Mutating a minibinder against a phosphoribosyltransferase domain-containing protein

The target is a phosphoribosyltransferase domain-containing protein from unclassified Spirochaetota.

Target sequence: MNNLNISYEMYVELCHELLGRVGSARNEYKAILCPLRGGFFLSYFMSVHLDLPISYIEISSYAGKEQRRFQIGIRPELVDGKFLLCDDIFDSGNTIRQIHSMYPHVQFDTICLVSKIKDAGVTYGFLAEKDQWVDFWWEVM

Starting binder sequence: MSKSKRKEIYDIMREAFKLFQQLYDELKEEVKENPDLTDEDIQELYEDLDKKASKAMAAAFKEIEKIEKQ

Structure prediction before any mutation:
């Protein structure tokens, strides 16, 4: 089994690395966009350190055959401007593509703690292998 | 860092997240139960949620900093 364990200490290091990469652009962002539930921890770290409010979005996949697409729950009204999209893992990009399609007039810079794709157009703290299972410190407790 | 400190930090962050989940679920239910709410009313509910969650998270990070220094 090929697991990658992200300890609290590693999470803090990744968060500070990402903060260093986007901090100079702080004034460009109206808010953080937080996909639930995975985006919570990075989003609140960034909210506290950048003094930015958070807008939440609920996009969920549904395993039942009656539901074949992402079930979109809470959908904030984003009119225009630029937002910092914060997620835990970038894997296929489906969540991000869905968000972009919902808000075609809004600009996003996207950051994530871990990416499984090297040249995906997102800023990430750590590049994992595609077949690694990522365990964050909050998931194993 | 000791296992005891690590568990304390995890518990603090999880409690802040649980509070957020509770506030979020209550907001969703209020919106569903009150179809006459305007978009502006709903935006105010989200802003209130963010303020409460942000306070809880800021307090959580401050408490964690104390634990890390000990």

All structures and binding changes here are computational predictions, not experimental observations.

With M57L, predicted binding falls below that of the starting binder, which remains our working design. M57, on the binder's second helix, rests against target F40 and Y44. Leucine is also hydrophobic, but its branched shape may fit these rings less well than flexible methionine does. The mutant has no reliable pose, so this is only an inference.

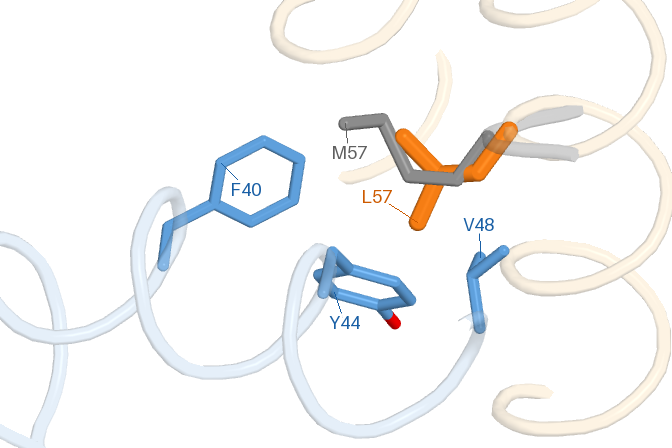
M57L overlaid on the earlier pose near target F40, Y44 and V48, with the old side chain gray, the new one orange and target residues blue. In every panel, a dashed line is a polar contact in that particular model; the discussion ignores those that don't recur across predictions.

The F61W mutant's affinity is estimated to be lower than the working design's. One turn further along, binder F61 fills a hydrophobic patch formed by target Y44, F45 and V48. The larger indole may crowd it, though the mutant cannot be placed with confidence.

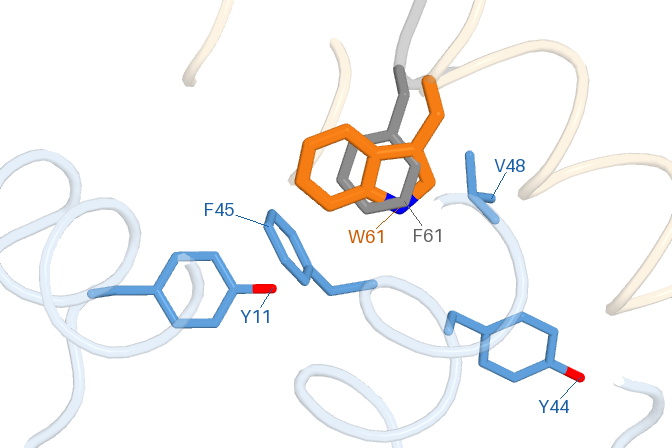
F61W with target Y11, Y44, F45 and V48.

Were the binder to take on Y24V, the predicted result would be a loss of binding. Y24, on the first helix, lies against target L36 and I74 and hydrogen-bonds to E58. Valine lacks both the reach and the hydroxyl, a plausible explanation, although its pose is uncertain.

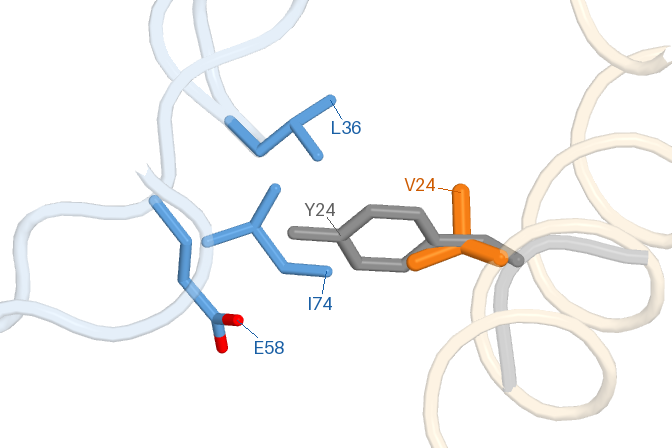
Y24V overlaid on the earlier pose near target L36, E58 and I74.

Once R14N is introduced, the modelled interaction weakens. Binder R14 hydrogen-bonds to the backbone of target W138 and leans on M141. Asparagine can donate a hydrogen bond too, but may be too short to reach that backbone. No dependable pose is available to check this.

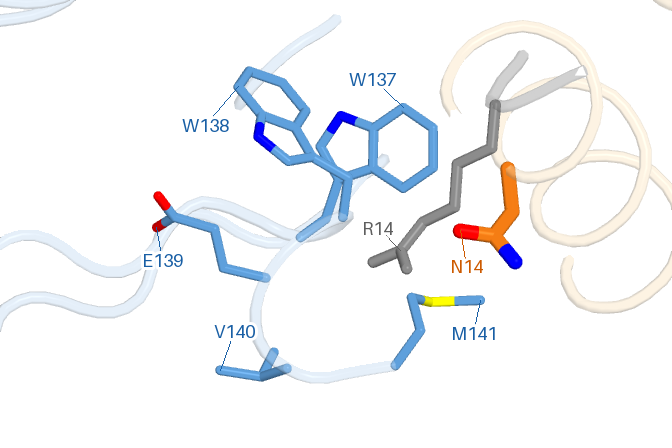
R14N beside target W137, W138 and M141.

Following Y10F+M13Q+L27I+L49V, the binder is predicted to bind far more weakly. In the working design, Y10 touches target W137, M13 sits against F41 and W137, and L49 meets Y56, while L27 has no consistent partner. Putting a polar glutamine among aromatic rings looks costly, but with simultaneous changes and an unresolved pose, we cannot single it out.

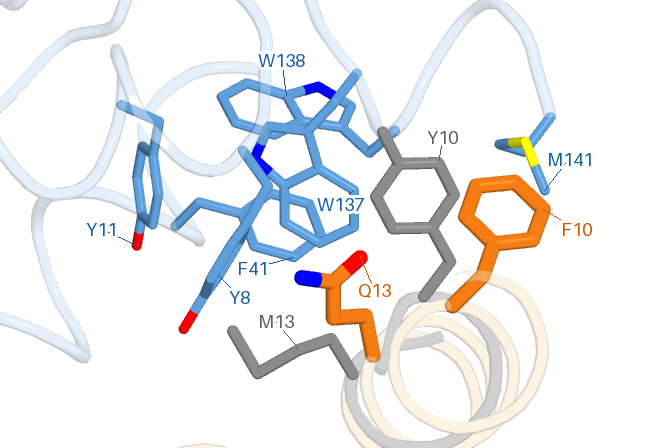
M13Q and Y10F overlaid on the earlier pose near target F41, W137 and W138.

With F61L, the binder is expected to bind less tightly. Leucine keeps the hydrophobic character but offers target Y44, F45 and V48 less surface and no ring. Its placement is unclear. Since tryptophan also loses, I suspect this patch suits phenylalanine's particular size and shape.

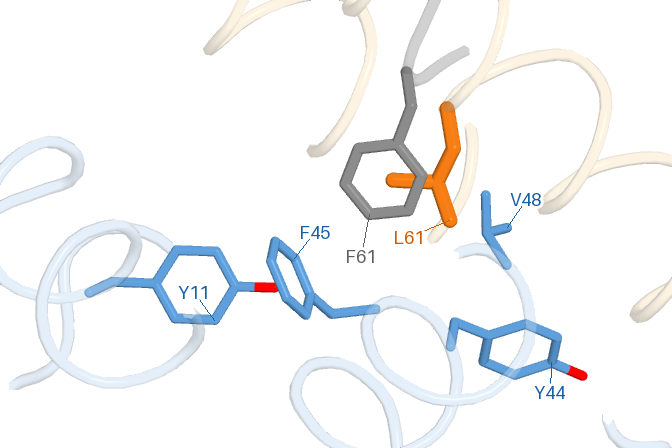
F61L with target Y11, Y44, F45 and V48.

For R6K+F17L+M57A+A58E, predicted binding deteriorates sharply against the working design. Binder R6 forms a salt bridge with target E9, F17 lies on R37 and F40, M57 covers F40 and Y44, and A58 just grazes V48. The mutant keeps the positive charge at 6, trims hydrophobic surface and puts an acid near a nonpolar patch. It yields no convincing pose, and the blame cannot be apportioned.

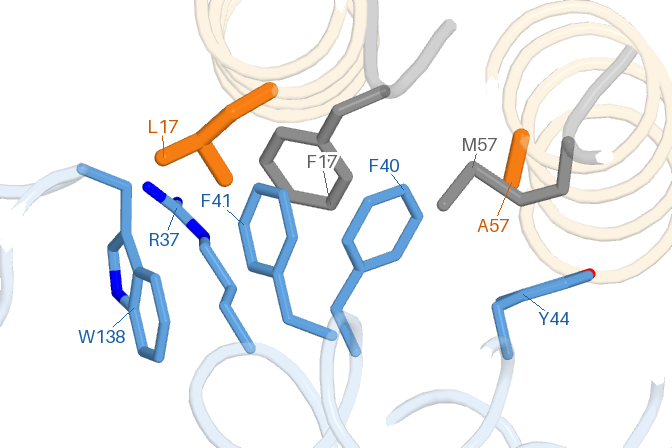
F17L and M57A near target R37, F40, F41 and Y44.

The Y24I mutant's affinity is estimated to be below the working design's. Isoleucine is larger than valine, yet still cannot replace tyrosine's ring against target L36 and I74 or its hydrogen bond to E58. Both residues are also β-branched, which helices tend to dislike. With the pose again uncertain, these explanations stay open.

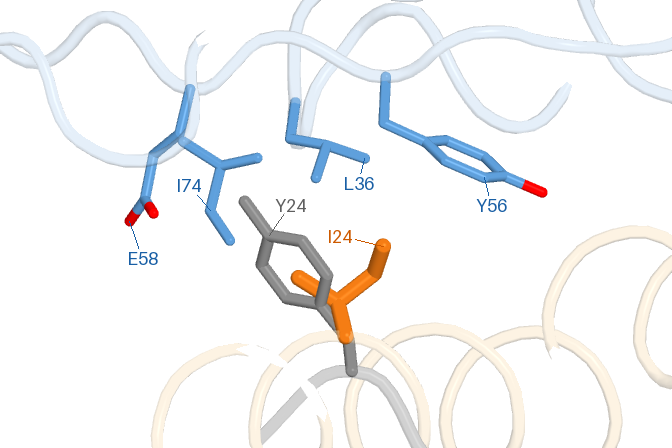
Y24I overlaid on the earlier pose near target L36, Y56, E58 and I74.

Were the binder to take on R14Q+L49T+A53I+M57G, the predicted result would be improved binding, so this becomes the working design. Q14 keeps the hydrogen bond to the target's W138 backbone but gives up M141, consistent with glutamine having a reach that asparagine lacks. T49 lets go of target Y56, while I53 now engages L36 and Y56 in place of alanine's contact with Y44. G57 only brushes F40 and Y44.

The binder also shifts: its I9 gains target W137, its Y10 moves from W137 to W138, and its M13 picks up F40. Removing bulk at 57 while adding it at 53 may let the helices settle differently. Methionine at 57 is thus dispensable in this combination, though no individual mutation can take the credit.

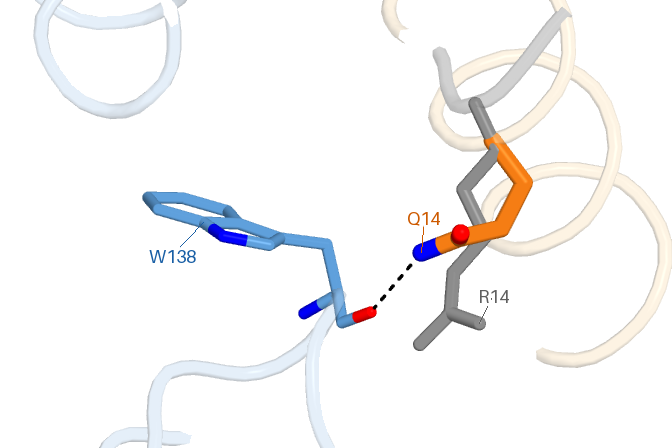
R14Q beside target W138, with the old binder overlaid on the new pose.

Once K32D is introduced, the modelled interaction weakens greatly and the pose becomes unreliable. K32, at the end of the binder's first helix, has no lasting contact with the target, so contacts do not explain this. An acid near a helix's C-terminus, among other acidic residues, might destabilize the binder itself.

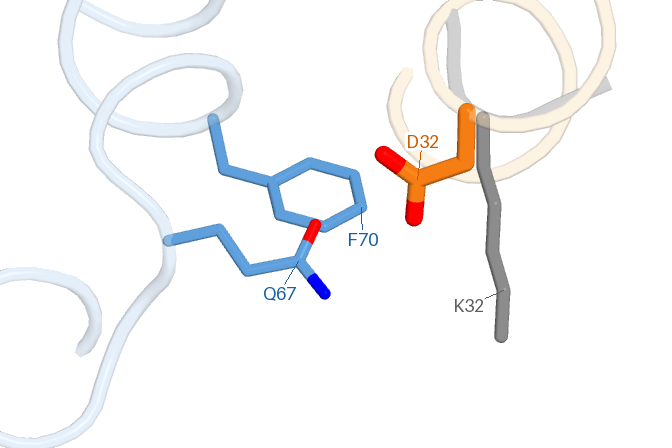
K32D overlaid on the earlier pose near target Q67 and F70.

Following M13F, the binder is predicted to bind much more weakly. Binder M13 now nestles among target F40, F41, W137 and W138. Aromatic surroundings might seem to invite another ring, but methionine can bend into a space that rigid phenylalanine may overfill. The mutant's pose is too uncertain to confirm a clash.

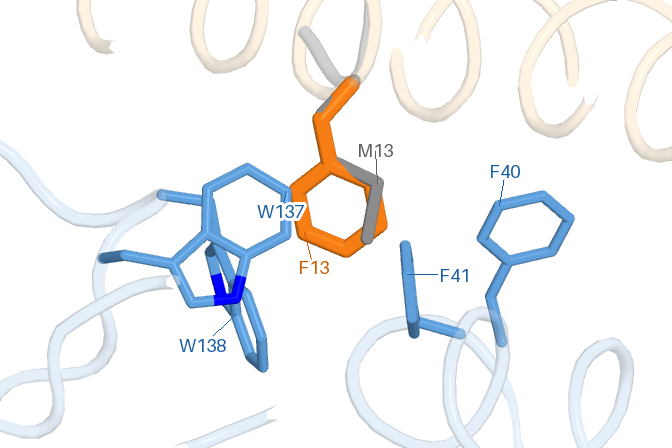
M13F among target F40, F41, W137 and W138.

With Y10A, the binder is expected to bind more tightly, and the mutation joins the working design. Tyrosine touches target W138 and M141, whereas alanine keeps only W138. The lost contact does not explain a gain. Perhaps the small, helix-favoring residue sits more comfortably against the tryptophan.

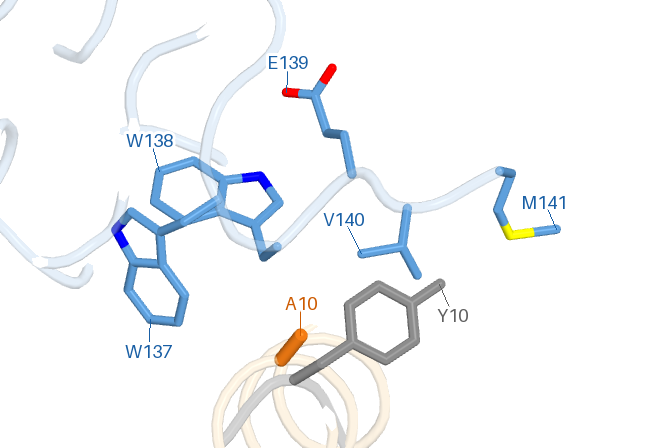
Y10A beside target W137, W138 and M141.

For M1V+K28R+Q43W+D50Y, predicted binding drops steeply from the working design. V1 loses methionine's contact with target Y8. R28 lies against F70 instead of making lysine's salt bridge to E58, and W43 meets G73 where glutamine met E77. Y50 rests on target Y56 but forfeits aspartate's hydrogen bond to its backbone. The binder shifts, detaching its L27 and V31 from target I74 and its I42 from G73. The new packing apparently fails to repay these losses, though the mutations cannot be judged separately.

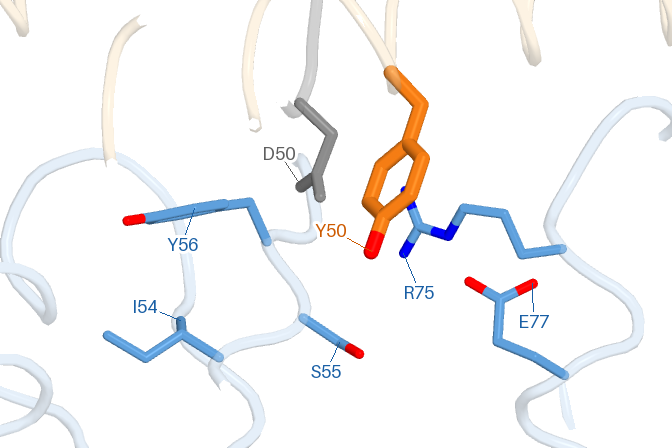
D50Y near target I54, S55, Y56, R75 and E77.

The I53F mutant's affinity is estimated to be far lower than the working design's. Phenylalanine touches the same target residues, L36 and Y56, and binder Y46 even gains G73. However, binder L27 and V31 come away from target I74, and I42 from G73. The larger ring may act as a wedge, keeping its local contacts at the expense of distant ones.

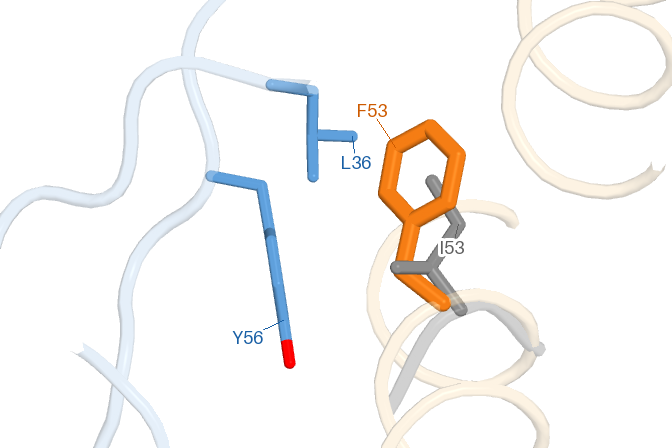
I53F against target L36 and Y56.

Were the binder to take on F20M+D39Y+Q43Y+I64N, the predicted result would be a large loss of binding, with no trustworthy pose. Binder F20 normally covers target L36 and F40, I64 meets Y8 and F41, Q43 touches E77, and D39 has no regular partner. Losing the ring at 20 and making 64 polar are both plausible causes, but neither is tested alone.

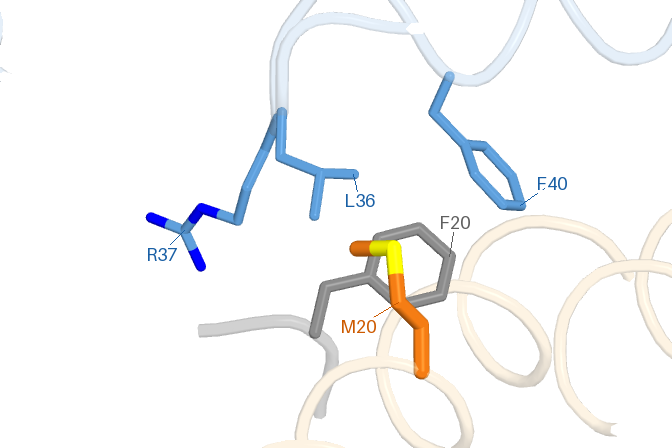
F20M near target L36, R37 and F40.

Once I9F is introduced, the modelled interaction weakens markedly. Binder I9 bridges target Y8 and W137, but phenylalanine retains only W137. The pose shifts, and further along the helix, binder Y24 loses target L36, L27 loses I74, and K28 loses its salt bridge to E58. Extra bulk at one end seems to lever the other end away.

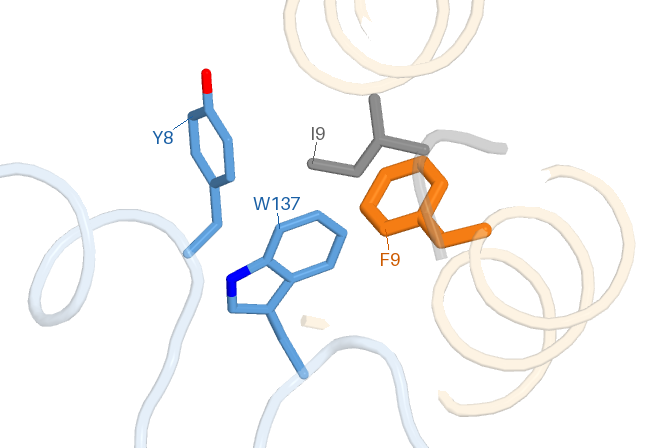
I9F with target Y8 and W137.

Following Q21D, the binder is predicted to bind far more strongly, and the mutation is kept. Q21, midway along the first helix, hydrogen-bonds to target E58. Aspartate instead lies against target R37 and forms a salt bridge with it. Exchanging a neutral hydrogen bond for a complementary charge pair probably accounts for the gain.

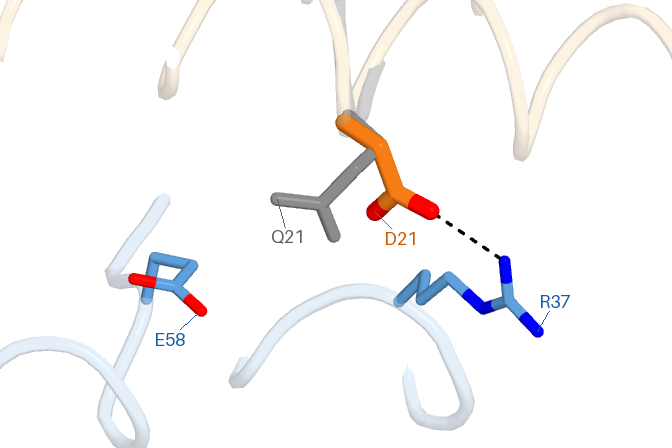
Q21D with target R37 and E58.

This last mutant is the best design overall. It carries Y10A+R14Q+Q21D+L49T+A53I+M57G, has a confidently modelled interface, and is predicted to bind far better than the starting binder.

Final binder sequence: MSKSKRKEIADIMQEAFKLFDQLYDELKEEVKENPDLTDEDIQELYEDTDKKISKAGAAAFKEIEKIEKQ

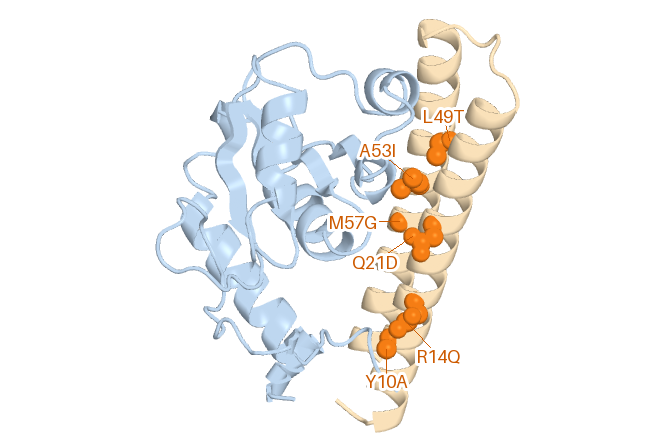
The final complex, with the target pale blue, the binder pale orange and side chains that differ from the start as orange spheres.

The predictions favor closely fitted hydrophobic side chains against this target's aromatic surface. On the binder, that means I9 against target Y8 and W137, flexible M13 among F40, F41, W137 and W138, I53 against L36 and Y56, and F61 against F41, Y44 and F45. Tyrosine is preferred at 24, beside target L36 and E58, and alanine at 10, beside W138. Binder F17, F20 and I64 add packing, though they were changed only in groups, and T49 and G57 are supported only together with Q14 and I53.

Among polar contacts, the clearest predicted gain comes from aspartate at binder position 21, facing target R37. The favored design also keeps salt bridges from binder R6 to target E9 and K28 to E58, and hydrogen bonds from Q14 and D50 to the backbones of target W138 and Y56. The predictions argue against phenylalanine at 9, 13 or 53, tryptophan or leucine at 61, valine or isoleucine at 24, asparagine at 14 and aspartate at 32, and against added bulk that pulls binder L27 and V31 away from target I74.